Student: The target is acetolactate synthase 2 small subunit, from Gammaproteobacteria: MMHTLAITVQQRPEVLERVLRVTRHRGFTVTNMQMRLLDDASMALDMQVQAERAIELLSNQLDKLIDVTHCEVLTQASAKQRAHA

The starting binder is a nanobody: QVQLQESGGGLVQAGGSLRLSCAASGYTVSDHHHAWYRQAPGKEREFVAAIYSKGSTNYADSVKGRFTISRDNAKNTVYLQMNSLKPEDTAVYYCAARDPSNTDGYSYWGQGTQVTVSS

Backbone model:
Amino acid sequence: MMHTLAITVQQRPEVLERVLRVTRHRGFTVTNMQMRLLDDASMALDMQVQAERAIELLSNQLDKLIDVTHCEVLTQASAKQRAHA
Amino acid sequence: QVQLQESGGGLVQAGGSLRLSCAASGYTVSDHHHAWYRQAPGKEREFVAAIYSKGSTNYADSVKGRFTISRDNAKNTVYLQMNSLKPEDTAVYYCAARDPSNTDGYSYWGQGTQVTVSS
Repeated sequence: MMHTLAITVQQRPEVLERVLRVTRHRGFTVTNMQMRLLDDASMALDMQVQAERAIELLSNQLDKLIDVTHCEVLTQASAKQRAHA
Repeated sequence: QVQLQESGGGLVQAGGSLRLSCAASGYTVSDHHHAWYRQAPGKEREFVAAIYSKGSTNYADSVKGRFTISRDNAKNTVYLQMNSLKPEDTAVYYCAARDPSNTDGYSYWGQGTQVTVSS
């Protein structure tokens, strides 16, 4: 099953590595990722993942990270629209 | 209707301190990200500090260690404590708010408050 997460993180050293480490440890494979810097010292991260388990196992864990300010599971339509923007 | 009202600006000598307040109405401050921006004449508006809905904070490098953003949820107010002020901090300071899911920028802005730091 393929899912896309819209994640906003604080711009801190190692925050991207921490997100990726949690993703790997939860058994999800990253298949695509886009990142952009926002002007309020945060980053928007669109991460596409694949696994045979419920996406909430990943999204709930990411939302517990102190540096993650928002985490949302996108529908396929919303994910496709954001990829072309 | 969402409104943000800044107060606390003024004239201060270098090395001094000011505290800016941003009173919010029409929403609960803990549900949004808040930021202070500033704009000096002839320059682009620049980010100063943010407090995110979960309570964590971030700062521009130029103000780290001198400025502190905070909020009082009971008063529905966001603050910027500015210490060790320098002439380069002279600007109009704006309070802004955005929904955490909105990555297009800040949707709500105050009118701004002038801070002038003299040598």

Tutor: All structures and effects of edits here are computed predictions, not measurements.

Student: Numbering sequentially along each chain, would the design with serine in place of the binder's Arg98 be a stronger or weaker candidate?

Tutor: Far weaker, the prediction suggests. This CDR3 arginine forms a salt bridge with target Asp40 and a hydrogen bond with target Ser42. Serine is uncharged and probably too short to replace it, and the model finds no reliable placement for the binder. The start remains the incumbent.

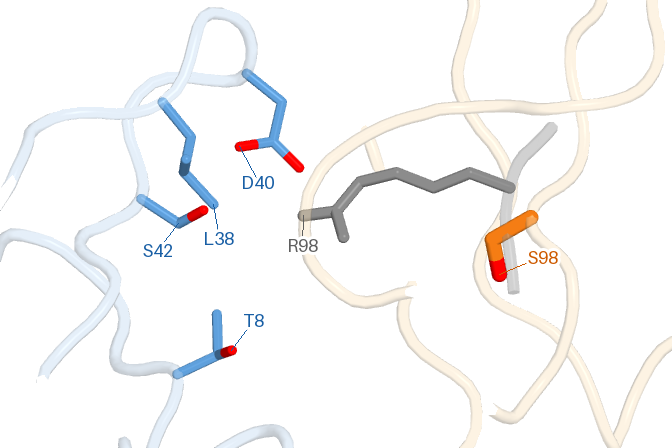
Serine (orange) in place of Arg98 (gray), with target Leu38, Asp40 and Ser42 in blue. Here and below, any dashes link polar atoms that lie close in one sampled model; the discussion ignores those that don't recur across predictions.

Student: What is your estimate for aspartate in place of Thr57: does it strengthen, weaken or preserve binding?

Tutor: It roughly preserves predicted binding, so the incumbent stays. Either residue at this CDR2 position hydrogen-bonds to target Gln10 and Arg12 through its backbone, which may explain the tolerance.

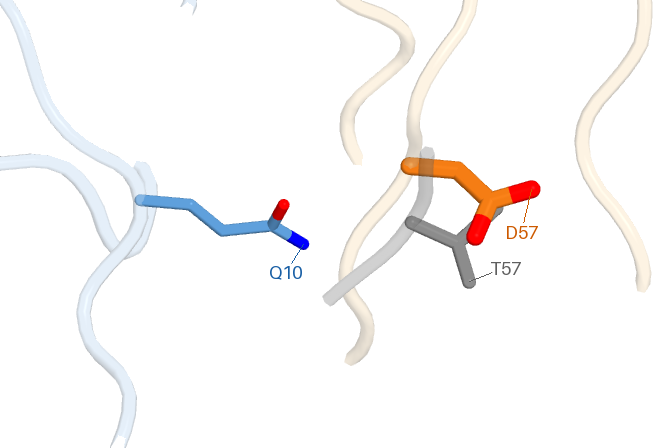
Aspartate in place of Thr57, with target Gln10.

Student: Weaker or stronger: leucine in place of Lys54?

Tutor: Neither, as modelled, and lysine stays. In CDR2, it forms a salt bridge with target Asp63 and hydrogen-bonds to the backbones of Asp63 and Val68. Leucine loses those links, keeps target Thr69 and adds His70. New bonds from binder His33 and Arg98 to target Thr8 may compensate.

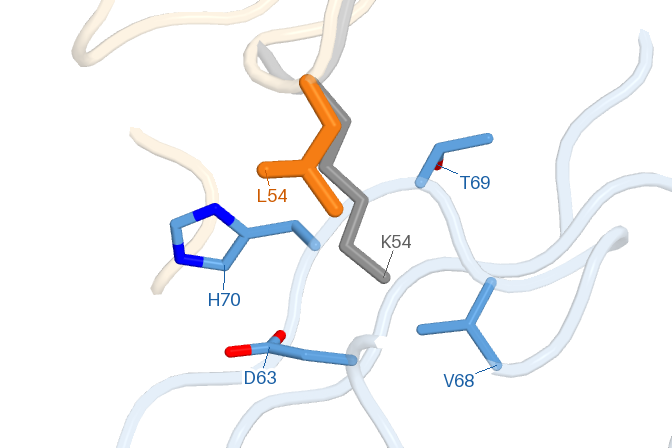
Leucine in place of Lys54, poses overlaid, with target Asp63, Val68, Thr69 and His70.

Student: Your verdict on arginine in place of Asn58: tighter, looser or the same?

Tutor: About the same predicted binding, so it is not adopted. This CDR2 position still rests against target Ala41, but trades a hydrogen bond to that residue's backbone for one to target Gln10, plausibly an even exchange.

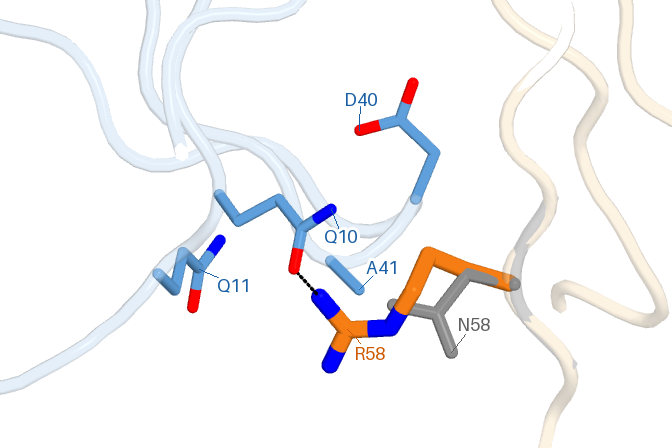
Arginine in place of Asn58, poses overlaid, with target Gln10 and Ala41.

Student: Would arginine in place of Ser101 make a stronger or weaker candidate?

Tutor: Far stronger, it seems from the prediction, and this becomes the incumbent. The CDR3 serine lies against target His70, whereas arginine reaches target Glu72, Leu74 and Ser78. Its charge allows a salt bridge to the glutamate, while it also touches the leucine and hydrogen-bonds to Ser78. That reach probably helps, though contacts shift elsewhere too: binder His33 gains a bond to target Thr8, and binder Ser53 one to target His70.

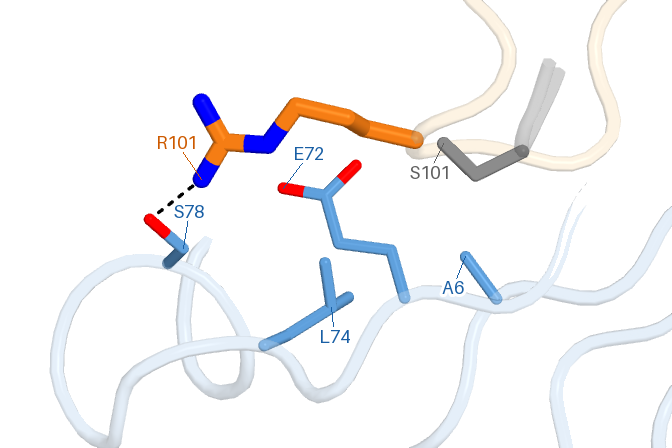
Arginine in place of Ser101, poses overlaid, with target Glu72, Leu74 and Ser78.

Student: Do you expect phenylalanine in place of Ser56 to strengthen, weaken or preserve binding?

Tutor: Roughly preserve it, by the computed estimate, so serine stays. This CDR2 serine only grazes target Gln10 and Thr69. The ring settles against Thr69, but binder Arg101 loses its salt bridge to target Glu72, perhaps cancelling any gain.

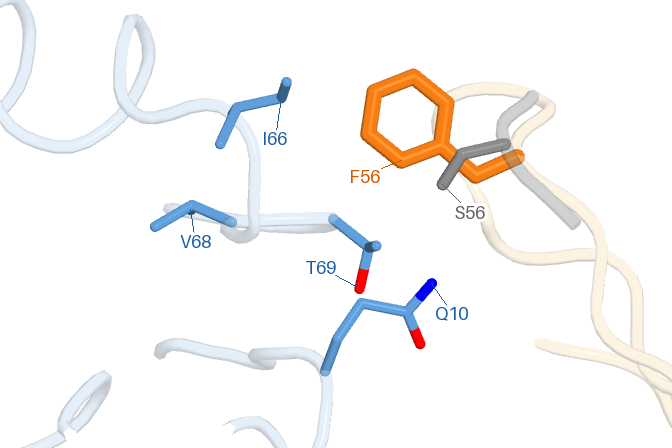
Phenylalanine in place of Ser56, with target Gln10 and Thr69.

Student: Weaker or stronger: the design with tyrosine in place of His33?

Tutor: Far weaker in the model, and it is dropped. Both rings at this CDR1 position hydrogen-bond to target Thr8 and sit against Thr8 and His70. Binder Arg98 loses its own bond to Thr8, but the contacts do not readily explain so large a fall.

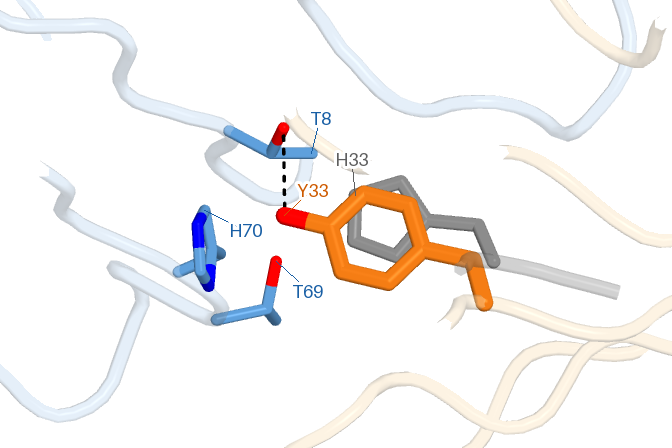
Tyrosine in place of His33, with target Thr8, Thr69 and His70.

Student: Tighter, looser or the same with aspartate in place of Thr103?

Tutor: Looser, as predicted by the model, so threonine stays. This CDR3 residue gives up target Ala44 for a contact with target Arg82, without forming a salt bridge. Threonine may suit the small, nonpolar alanine better than a charged group does.

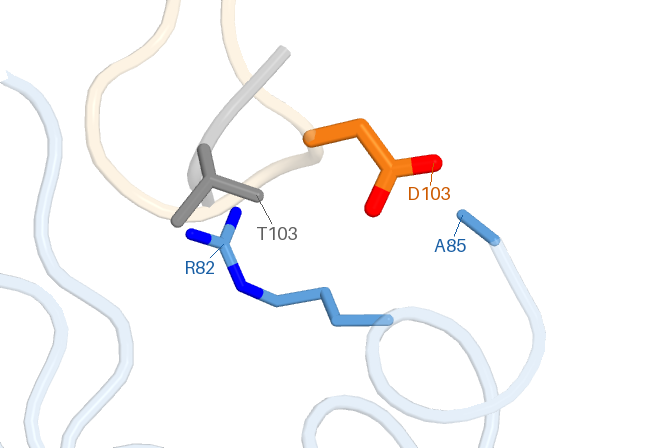
Aspartate in place of Thr103, poses overlaid, with target Arg82 and Ala85.

Student: Would histidine in place of Ser53 give a stronger or weaker candidate?

Tutor: Weaker, the prediction suggests, and the incumbent holds. Histidine keeps this CDR2 serine's hydrogen bond to target His70 and adds packing against it. The contacts leave the decline unexplained.

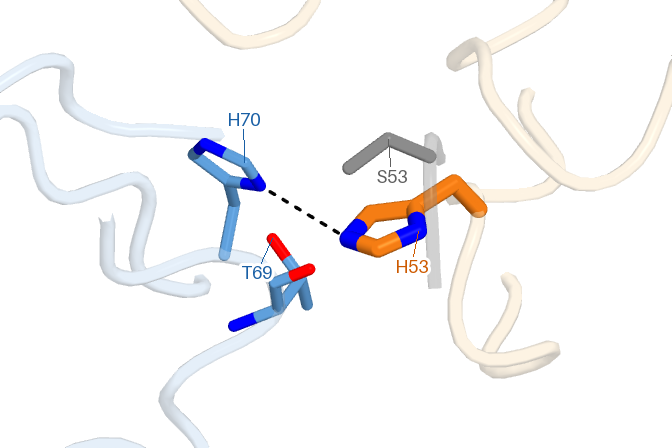
Histidine in place of Ser53, with target Thr69 and His70.

Student: What is your estimate for phenylalanine in place of Tyr52?

Tutor: It strengthens predicted binding, and joins Arg101 in the incumbent. Without its hydroxyl, this CDR2 ring loses a hydrogen bond to the backbone of target Asp40, but lies against that residue while keeping target Ser42 and Thr69. Binder Asn58 also gains a bond to the backbone of target Ala41. Burying a hydroxyl means stripping away its water, a cost the old bond may not repay.

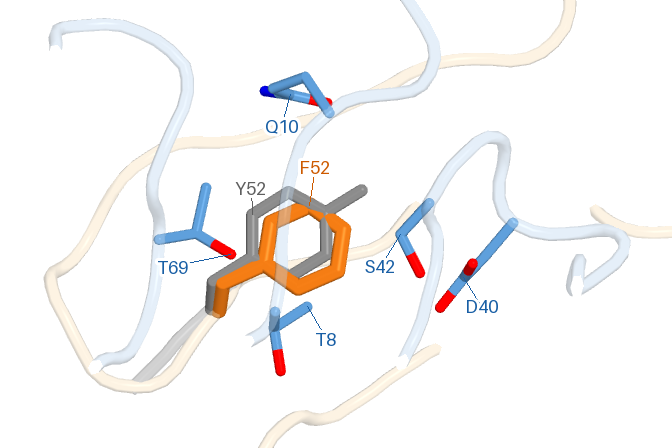
Phenylalanine in place of Tyr52, with target Asp40, Ser42 and Thr69.

Student: Weaker or stronger: leucine in place of Arg98?

Tutor: Far weaker, as computed, so arginine stays. In the incumbent it leans on target Leu38 and hydrogen-bonds to target Ser42. Leucine's side chain cannot make that bond and only brushes Leu38. Binder His33 and Ser53 also lose contacts with target His70.

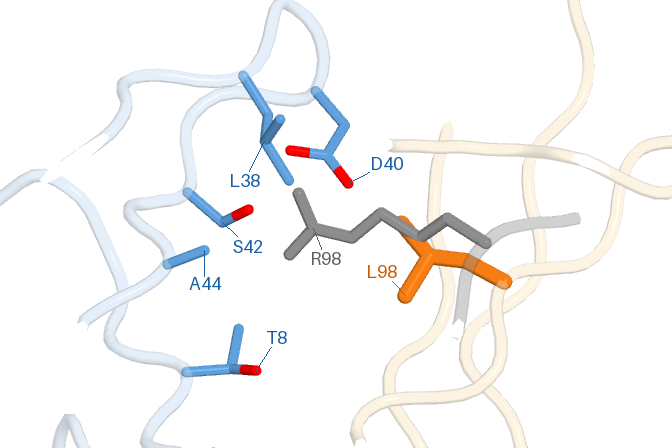
Leucine in place of Arg98, with target Leu38, Asp40 and Ser42.

Student: And your verdict on asparagine in place of Arg98?

Tutor: Far looser predicted binding, so it is discarded. Asparagine is polar but apparently too short, making no lasting contact with the target. Binder His33 also comes away from target Thr8 and His70.

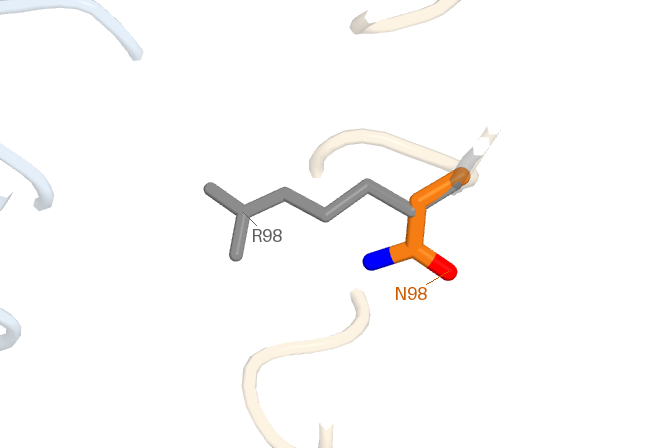
Asparagine in place of Arg98, poses overlaid, with no target residue near enough to draw.

Student: Would glutamine in place of Thr103 be a stronger or weaker candidate?

Tutor: Far weaker, the model suggests, and threonine remains. Glutamine keeps the contact with target Ala44 and the bond from its own backbone to target Arg36, adding hydrogen bonds to target Thr8, Arg82 and the Ile7 backbone. However, binder His33 loses target Thr8 and His70, so the longer side chain may gain its bonds at that residue's expense.

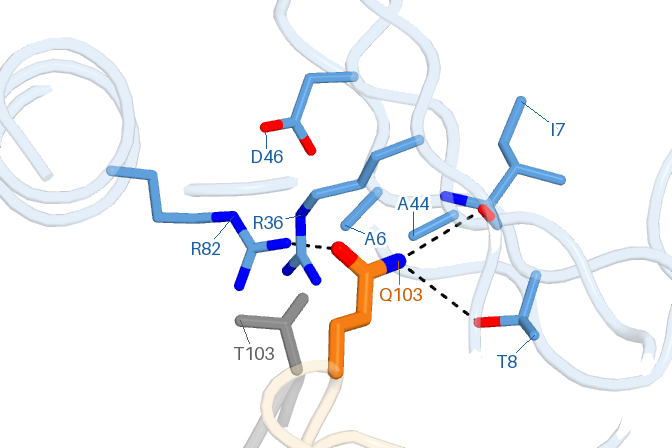
Glutamine in place of Thr103, poses overlaid, with target Ile7, Thr8, Arg36, Ala44 and Arg82.

Student: By your estimate, does asparagine in place of His33 strengthen, weaken or preserve binding?

Tutor: It greatly weakens predicted binding, so histidine stays. The smaller amide finds no stable target partner where the ring engages target Thr8 and His70. Binder Ser53 also loses its bonds to target Thr69 and His70, suggesting that histidine helps seat CDR2.

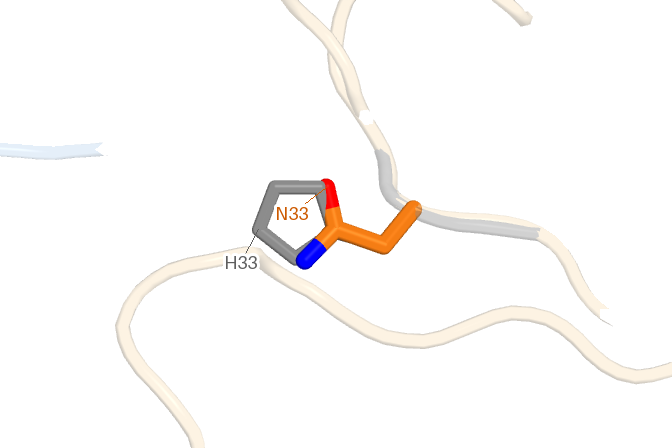
Asparagine in place of His33, poses overlaid, with no target residue near enough to draw.

Student: Weaker or stronger: histidine in place of Arg98?

Tutor: Far weaker in the prediction, and the incumbent stands. Histidine loses the bond to target Ser42 and scarcely reaches target Leu38, probably for lack of length. A new salt bridge from binder Asp104 to target Arg36 appears not to compensate.

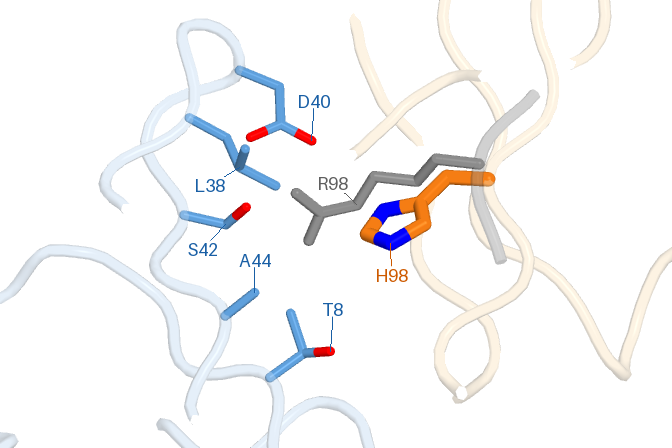
Histidine in place of Arg98, with target Leu38, Asp40 and Ser42.

Student: Your verdict on glutamine in place of Asn58: tighter, looser or the same?

Tutor: Looser, as modelled, so asparagine stays. Glutamine keeps the hydrogen bond to target Gln10 and touches target Ala41, but loses the bonds to the target backbone at Asp40 and Ala41. One extra carbon may misalign the amide, although length alone is no explanation, since arginine is tolerated in the starting design.

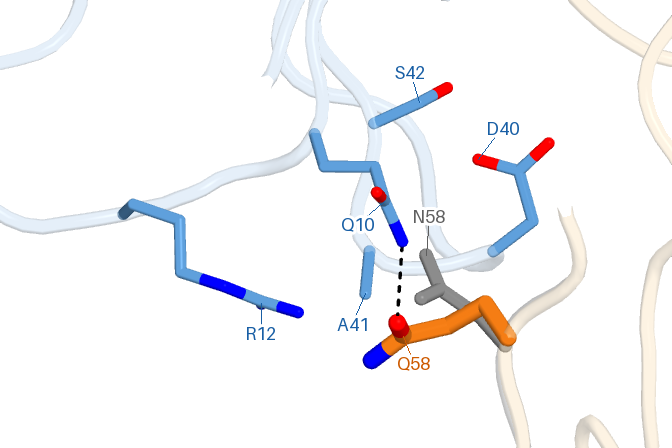
Glutamine in place of Asn58, with target Gln10, Asp40 and Ala41.

Student: Which design comes out best overall?

Tutor: The one with arginine in place of Ser101 and phenylalanine in place of Tyr52, predicted to be far better than the start, with a confidently modelled interface: QVQLQESGGGLVQAGGSLRLSCAASGYTVSDHHHAWYRQAPGKEREFVAAIFSKGSTNYADSVKGRFTISRDNAKNTVYLQMNSLKPEDTAVYYCAARDPRNTDGYSYWGQGTQVTVSS

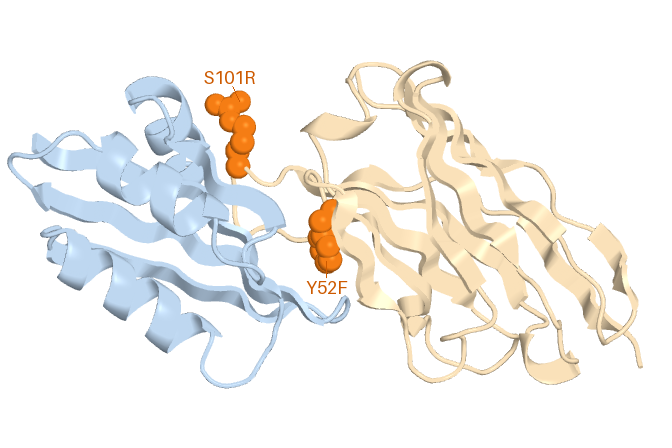
The final complex, target pale blue and binder pale orange, with binder Phe52 and Arg101 as orange spheres.

Student: So what does this target want from a binder?

Tutor: The predictions favor long, positive arginines in CDR3: Arg98 for target Leu38 and Ser42, and Arg101 for target Glu72 and Leu74. They favor histidine at binder position 33, against target Thr8 and His70, and a ring without a hydroxyl at 52. Compact polar side chains suit binder Ser53, Asn58 and Thr103. The binder's Tyr37, Phe47 and Tyr106 cover target Asp39 and Asp40, though no edit tests them.

The edits at binder positions 54, 56 and 57 make little predicted difference. The predictions argue against shortening Arg98, swapping His33 for tyrosine or asparagine, enlarging Ser53, and putting glutamine at 58 or either aspartate or glutamine at 103, even where new contacts appear.